# Stepwise mutation of a nanobody against a thioredoxin domain-containing protein

The target is a thioredoxin domain-containing protein from Thermodesulfobacteriota; proteins with this fold often take part in thiol redox chemistry. The binder is a nanobody, which meets its target through three loops, CDR1 to CDR3. Every structure and every judgement about binding below is computed, not measured. Residues are numbered sequentially along each chain.

Target sequence: MFTAIQDMDFRSTVQSLETGVIIFVKKLCPHCKNMLKVLEKFQAIIPGVPVFTVDSEECPNSMDLAGVERVPTVCVVKKGEISAQKNGLMNPREMAAFYEAA

Starting nanobody sequence: QVQLVESGGGLVQAGGSLRLSCAASGRLTLSTSIGWFRQAPGKEREIVGAIKYFGPSTYYADSVRGRVTISRDYAQNTVYLQMNSLKPEDTAVYYCAAKVKSYGKVLIAPSEVDYWGQGTQVTVSS

Co-folded model of the target and the binder:
């Protein structure tokens, strides 16, 4: 289980991270479940990268601040900034490449 | 959609100071970079400086480095350009500009801009 970010903590969480991955999800979302499993495998490929979740239905301000309209969406954070984001599914190798290129 | 409205331009004596304002409305993101460009008559639009709106990253063009500072007021969604030690060469129309998703860096080139303001005239007399 990844740590869930509350809406009021989103900005400060992003700005505090030297590196990290944040995934926007919602309840009853098969693609979100699939991407969460991908992120577990991703952590085995690139260890030491924290992963967080944001519930899009409970976190409308977080959605706005990240510019996210659809789920699942993965944001890569580096040096306190969102450095890349991608909506949809990836496999673990694609996720690792996405993280590295961010 | 983002709308940018500049204000604060005018006539100022060489050596003087001026503060421009850029009121932003619409949907900014944590990745948004806001900056100032200027265009003198007969010249191409050029970067003056830019910031990441919600972060520490900044850039200032060499021609103005040390003389300008960009700051912001989150409560009013406003970005300021403070210009000091103004020279006649600083005479131009100054434009506020935004790139909503500016990953990894601040605005530098006009081609990167998503939204422009209408501009405000700054005239520096000798």
């Amino acid at each position: 289980m990844f740590t869930a970010i509350q809406d009021m903590d989103f900005r400060s969480t992003v700005q505090s991270l030297e590196t990290g991955v944040i995934i926007f999800v919602k309840k009853l979302c098969p693609h979100c479940k699939n991407m969460l499993k991908v992120l577990e495998k991703f952590q085995a490929i690139i260890p030491g990268v924290p992963v967080f979740t944001v519930d899009s239905e409970e976190c409308p301000n977080s959605m706005d601040l990240a510019g996210v309209e659809r789920v699942p969406t993965v944001c890569v954070v580096k040096k306190g900034e969102i450095s890349a984001q991608k909506n949809g599914l990836m496999n673990p190798r694609e996720m690792a490449a996405f993280y590295e290129a961010a | 959609q983002v709308q940018l409205v500049e204000s604060g331009g005018g006539l100022v004596q060489a050596g003087g100071s001026l503060r421009l304002s850029c009121a932003a409305s619409g949907r900014l993101t944590l990745s948004t970079s806001i900056g100032w460009f200027r265009q003198a008559p007969g010249k191409e639009r050029e970067i003056v400086g830019a910031i990441k709106y919600f972060g520490p990253s900044t850039y200032y063009a060499d021609s103005v480095r040390g003389r300008v500072t960009i700051s912001r007021d989150y409560a009013q969604n406003t970005v300021y350009l403070q210009m000091n030690s103004l020279k006649p060469e600083d005479t131009a129309v100054y434009y506020c500009a935004a790139k909503v998703k500016s990953y990894g860096k601040v605005l530098i080139a006009p081609s990167e801009v998503d939204y422009w303001g209408q501009g405000t005239q700054v005239t520096v007399s000798s």

In the starting model, CDR1 lies over a greasy patch of the target. Binder L30 packs among target F10, R11, V14, L65 and I82 and pairs backbone to backbone with L65, while T29 rests on L65 and A66 and R27 forms a salt bridge with D64. CDR2 sits beside a target helix and strand: F54 covers R11 and hydrogen-bonds through its backbone to Q15, K52 forms a salt bridge with E81, and S57 hydrogen-bonds to E81. In CDR3, K101 hydrogen-bonds to the backbone of G67 and to Q85, and Y103 lies along the strand from I82 to Q85. This design is the first reference; a mutation is carried forward only when it is predicted to improve on the reference of the moment.

Step 1. The mutation is L30Y/F54E/Y103N, one change in each CDR. It is predicted to destabilize the complex severely, and the reference stays as it was. L30 fills the greasy patch, F54 covers target R11, and Y103 packs on I82, S83, A84 and Q85; with all three replaced, the model no longer places the binder reliably. A likely factor is the polarity brought to surfaces that had been packed by largely nonpolar side chains, but the three changes cannot be told apart here.

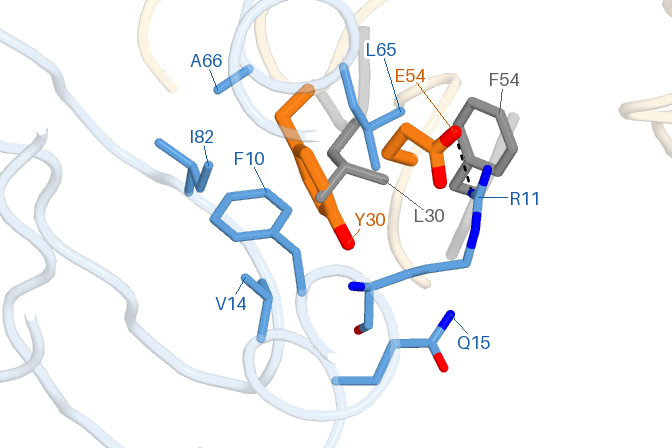
Close-up of L30Y and F54E, with the old side chains gray, the new ones orange and the target's residues, F10, R11, V14, Q15, L65, A66 and I82, blue. Dashes in these pictures mark polar contacts in a single prediction; only those that persist from model to model count as bonds in the text.

Step 2. The mutation is F54Y, in CDR2. It is predicted to be neutral, so F54 remains in the reference. Tyrosine still packs on target R11, keeps the backbone hydrogen bond to Q15 and adds contact with L65. The two side chains are both large and aromatic, which probably explains why one stands in for the other so easily.

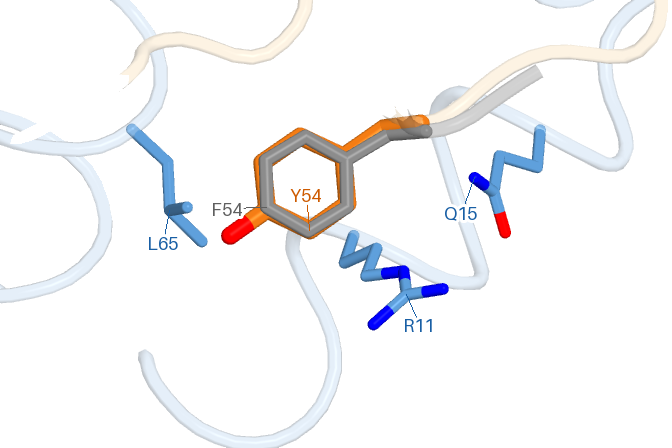
Close-up of F54Y near target residues R11, Q15 and L65.

Step 3. The mutation is F54D, at the same position. This too is computed to be neither favorable nor unfavorable, and the reference is unchanged. The aromatic packing on R11 and the backbone bond to Q15 disappear; a salt bridge between D54 and R11 takes their place, and the neighboring binder residue P56 now packs on E81. Aspartate's negative charge suits the positive arginine, which may offset what the ring provided.

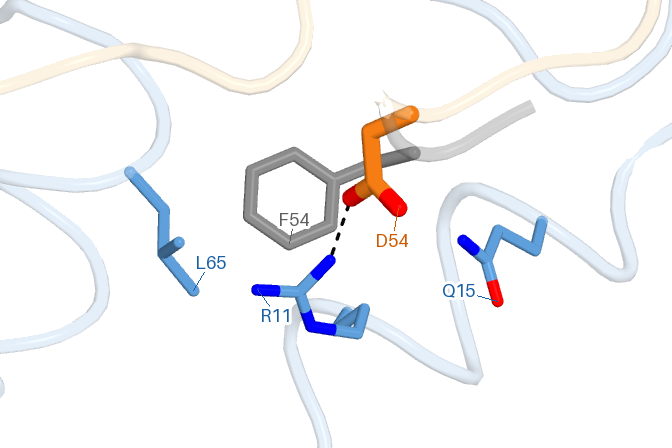
Close-up of F54D near target residues R11, Q15 and L65.

Step 4. The mutation is G104N, in CDR3. It is predicted to be beneficial, and N104 enters the reference. Glycine, with no side chain, makes only slight contact with target S83, whereas asparagine packs against it. The gain plausibly comes from added size and polarity beside a small polar residue.

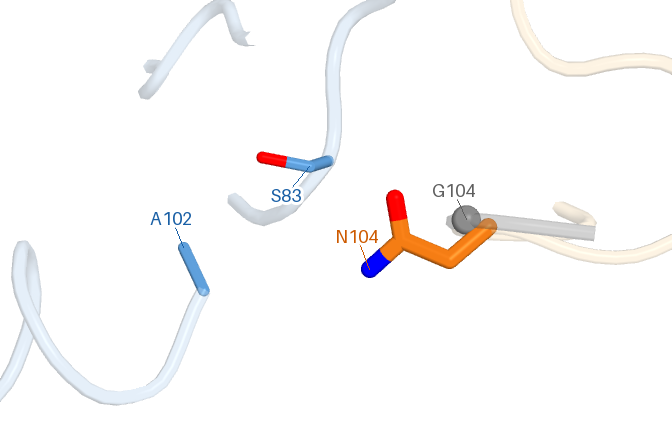
Close-up of G104N near target residues S83 and A102.

Step 5. The mutation is T29S, in CDR1. For so small a change it is computed to be strongly unfavorable, and T29 is kept. In the reference T29 packs on target L65 and A66; with serine, the model finds no dependable arrangement of the two chains. Serine lacks threonine's methyl group and so offers less nonpolar surface to L65 and A66, though that alone hardly accounts for the size of the drop.

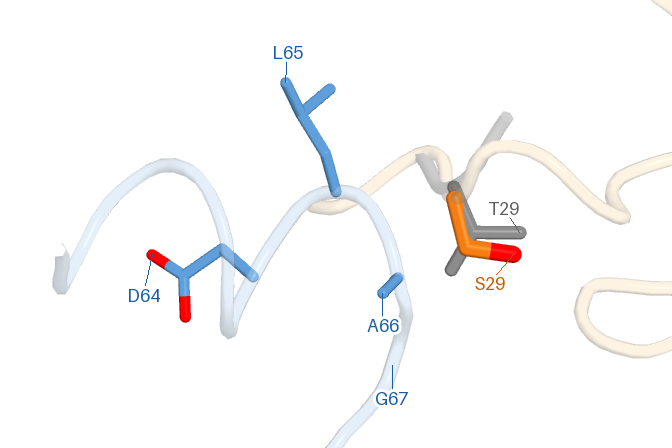
Close-up of T29S near target residues D64, L65, A66 and G67.

Step 6. The mutation is V100L/K101P/N104G, all in CDR3, the last undoing step 4. Together these changes are predicted to be deleterious, and the reference holds. Position 100 has no lasting target contact before or after. P101 loses everything K101 had: the hydrogen bonds to the G67 backbone and to Q85, and the packing on G67. G104 falls back to grazing I82 and S83, while F54 gains contact with L65. The loss of lysine's polar, charged side chain is a reasonable suspect, but N104G also reverses a favorable change, so the blame cannot be divided.

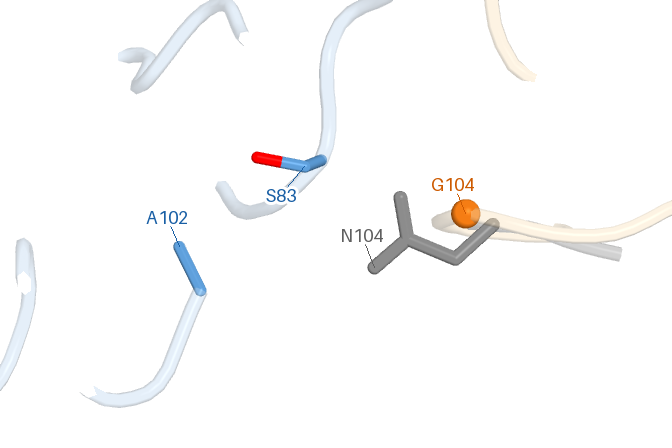
Close-up of N104G near target residues S83 and A102.

Step 7. The mutation is R27K/G55H/Y103L, again one change per CDR. It is predicted to stabilize the complex, and all three changes join the reference. K27 keeps the salt bridge with target D64 and also packs on it. H55, where glycine had made no steady contact, hydrogen-bonds to the backbone of K79 and packs on E81. L103 gives up Y103's hydrogen bond to Q85 and its contact with S83, but packs on I82, A84 and Q85, and K101 now packs on Q85 as well. New polar contacts from H55 may contribute, yet no single change can be credited.

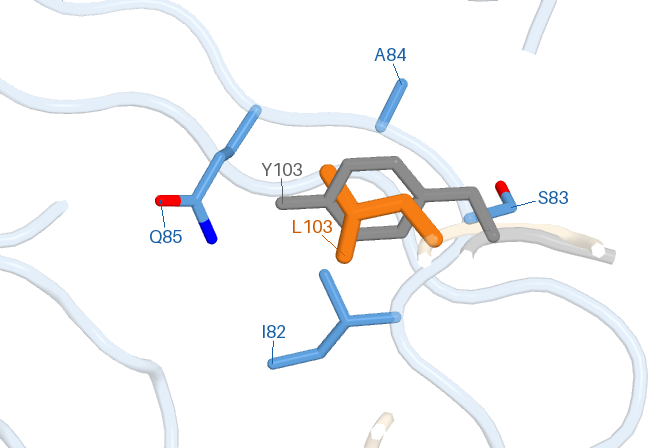
Close-up of Y103L near target residues I82, S83, A84 and Q85.

Step 8. The mutation is S57R/S102G/I108R, one change in CDR2 and two in CDR3. The combination is predicted to be highly deleterious, and none of it is kept. R57 does form a salt bridge with target E81, which S57 only grazes in this reference, and F54 gains contact with L65. Against that, T29 loses its packing on L65, H55 its bond to the K79 backbone, and K101 its bond to the G67 backbone. Positions 102 and 108 touch nothing steadily in either model, so the contacts do not reveal which change causes these losses.

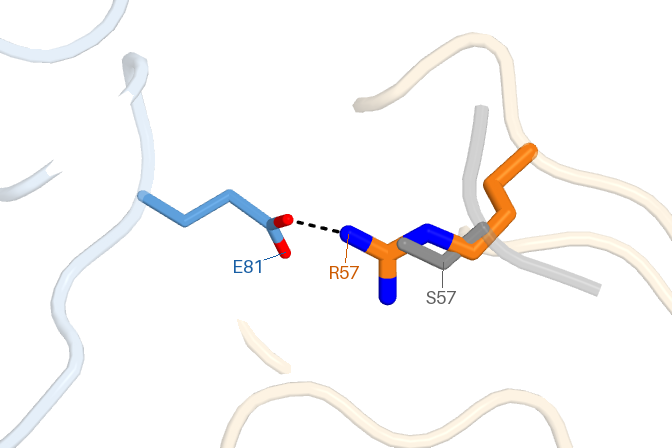
Close-up of S57R near target residue E81.

Step 9. The mutation is T29P/F54Y/L103G, with one change in each CDR. It is computed to be very unfavorable, and the reference stands. The packing of T29 on target L65, of F54 on R11, and of L103 on I82, A84 and Q85 can no longer be modelled with any confidence. F54Y was neutral by itself in an earlier background, so suspicion falls on the other two. Glycine removes the whole nonpolar side chain at 103, a plausible but unproven cause.

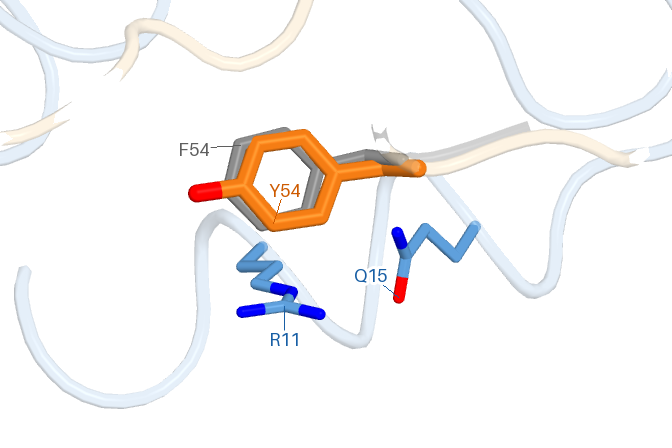
Close-up of F54Y near target residues R11 and Q15, with the variant laid onto the earlier design's pose.

Step 10. The mutation is S57R, now without companions. Alone, it is predicted to be beneficial, and R57 enters the reference. The slight touch of S57 on target E81 becomes a salt bridge, while L103 loses its packing on I82 and A84 and keeps only Q85. The pairing of opposite charges apparently outweighs that loss. It follows that the failure in step 8 came from S102G, I108R or their combination with R57, not from R57 by itself.

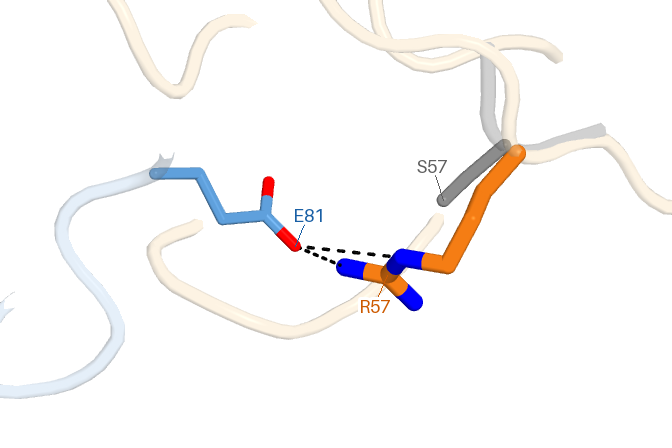
Close-up of S57R near target residue E81.

Step 11. The mutation is K101R, in CDR3. Although it preserves the positive charge, it is predicted to destabilize the complex greatly, and K101 stays. Arginine still hydrogen-bonds to the backbone of target G67 and packs on that residue, but both the hydrogen bond to Q85 and the packing there are gone. Arginine's bulkier head group may fit less well between these two partners.

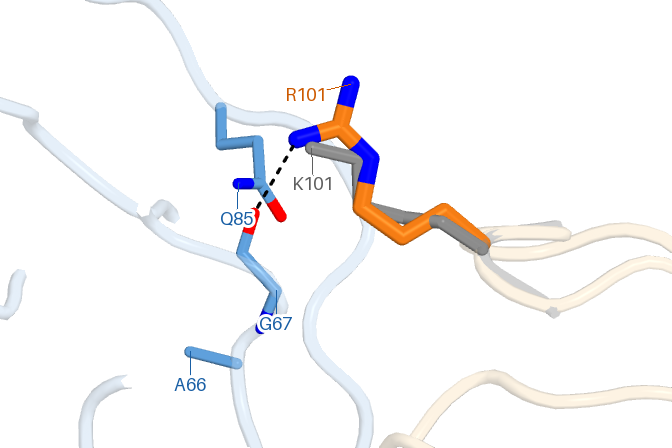
Close-up of K101R near target residues A66, G67 and Q85.

Step 12. The mutation is S111D, late in CDR3. It is computed to be unfavorable, and the reference keeps S111. Neither serine nor aspartate makes a steady contact with the target, and no other contact changes. The interface therefore offers no explanation.

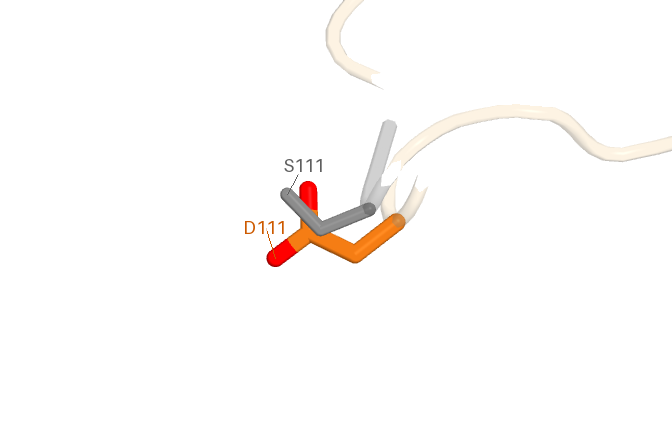
Close-up of S111D, where no target residue is close enough to be drawn.

Step 13. The mutation is I108R, seen before in step 8 and now tried alone. It is predicted to be neutral, so I108 remains. Neither side chain has a lasting target contact, which fits the lack of effect. Because R57 is already in the reference, this variant differs from the failed one of step 8 only at position 102, and S102G becomes the likely culprit there.

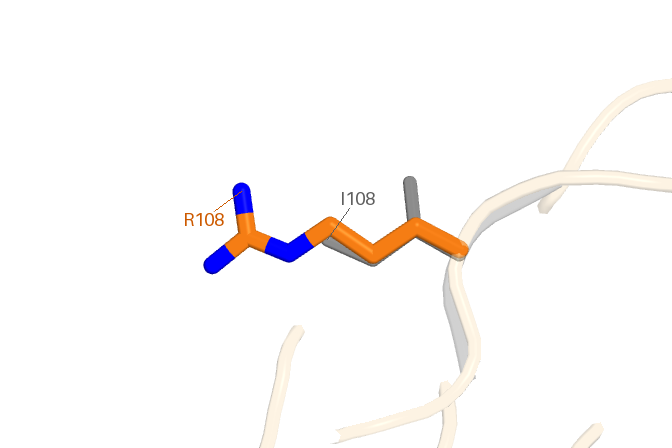
Close-up of I108R, where no target residue is close enough to be drawn.

Step 14. The mutation is K99D, at the start of CDR3. It is predicted to be severely deleterious, and K99 is retained. K99 has no steady contact with the target, yet with aspartate the model loses a trustworthy placement of the binder. The change reverses a charge, but the contacts do not show why that matters so much.

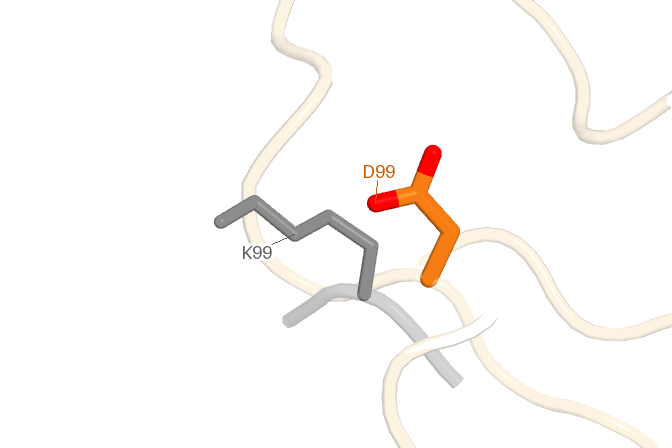
Close-up of K99D, where no target residue is close enough to be drawn.

Step 15. The mutation is K101I, a nonpolar replacement at the position examined in step 11. It is computed to be unfavorable, though less drastically than arginine, and the reference is unchanged. Isoleucine still packs on target G67 but has no hydrogen bond to its backbone or to Q85. L103 regains packing on I82 and A84, which does not make up the difference. A nonpolar side chain cannot replace lysine's polar contacts; why arginine fares worse still is not clear from the contacts.

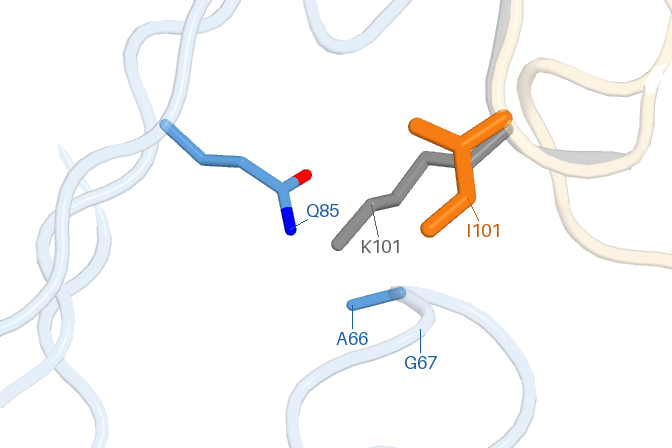
Close-up of K101I near target residues A66, G67 and Q85.

Step 16. The mutation is K27T/L28V/K52E, two changes in CDR1 and one in CDR2. Together they are predicted to be strongly destabilizing, and the reference is kept. K27 and K52 hold salt bridges with target D64 and E81, while L28 only brushes D64 and L65; in the variant none of these positions is modelled reliably. Threonine removes one positive charge and glutamate sets a negative charge facing E81, so lost attraction and new repulsion are the probable reasons, with their shares unknown.

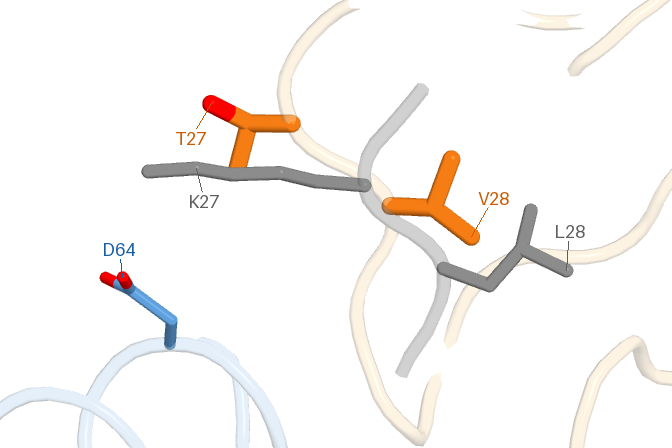
Close-up of K27T and L28V near target residue D64.

Step 17. The mutation is L103P, in CDR3. It is predicted to be highly deleterious, and L103 stays. In the reference L103 packs only on target Q85; with proline, no dependable pose emerges. Losing that one contact seems too little to explain so large a drop.

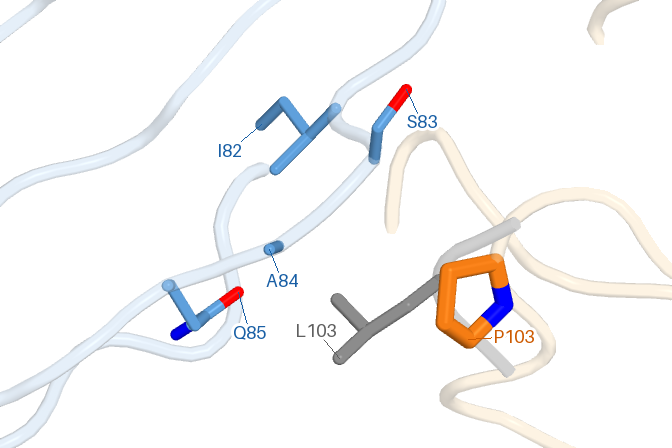
Close-up of L103P near target residues I82, S83, A84 and Q85.

The best design is thus the reference from step 10, which carries R27K, G55H, S57R, Y103L and G104N. It is predicted to be far better than the starting nanobody, with moderate confidence in its modelled interface.

Final nanobody sequence: QVQLVESGGGLVQAGGSLRLSCAASGKLTLSTSIGWFRQAPGKEREIVGAIKYFHPRTYYADSVRGRVTISRDYAQNTVYLQMNSLKPEDTAVYYCAAKVKSLNKVLIAPSEVDYWGQGTQVTVSS

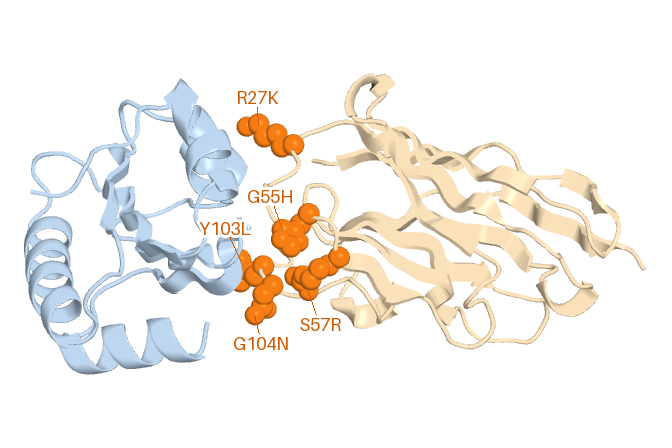
The whole final complex, with the target pale blue, the binder pale orange and the side chains that differ from the start shown as orange spheres.

What this target wants, as far as the predictions go, is a nonpolar center with positive charges around it. In CDR1, they favor leucine at 30, packed among F10, R11, V14 and L65, and threonine at 29 against L65; even serine is poorly tolerated at 29, while tyrosine at 30 failed only in company. A positive residue at 27 suits D64, and both arginine and lysine can form that salt bridge.

In CDR2, the acidic E81 favors positive partners. Arginine at 57 is supported by a test of its own; lysine at 52 is supported less directly, since its reversal to glutamate came with other changes. Histidine at 55 reaches the K79 backbone and E81, but its benefit was never isolated. Position 54, over R11, is forgiving: phenylalanine, tyrosine and aspartate were predicted to be equivalent in the starting background.

In CDR3, lysine at 101 is the most clearly defined need, because it joins the G67 backbone to Q85 and neither arginine nor isoleucine replaces it. Asparagine at 104 is favored over glycine beside S83. Leucine at 103 serves in the best design, while proline there is best avoided and glycine is suspect. Residues away from the target also deserve care: the predictions disfavor aspartate at 99 and 111 and cast doubt on glycine at 102, whereas position 108 accepts arginine without penalty.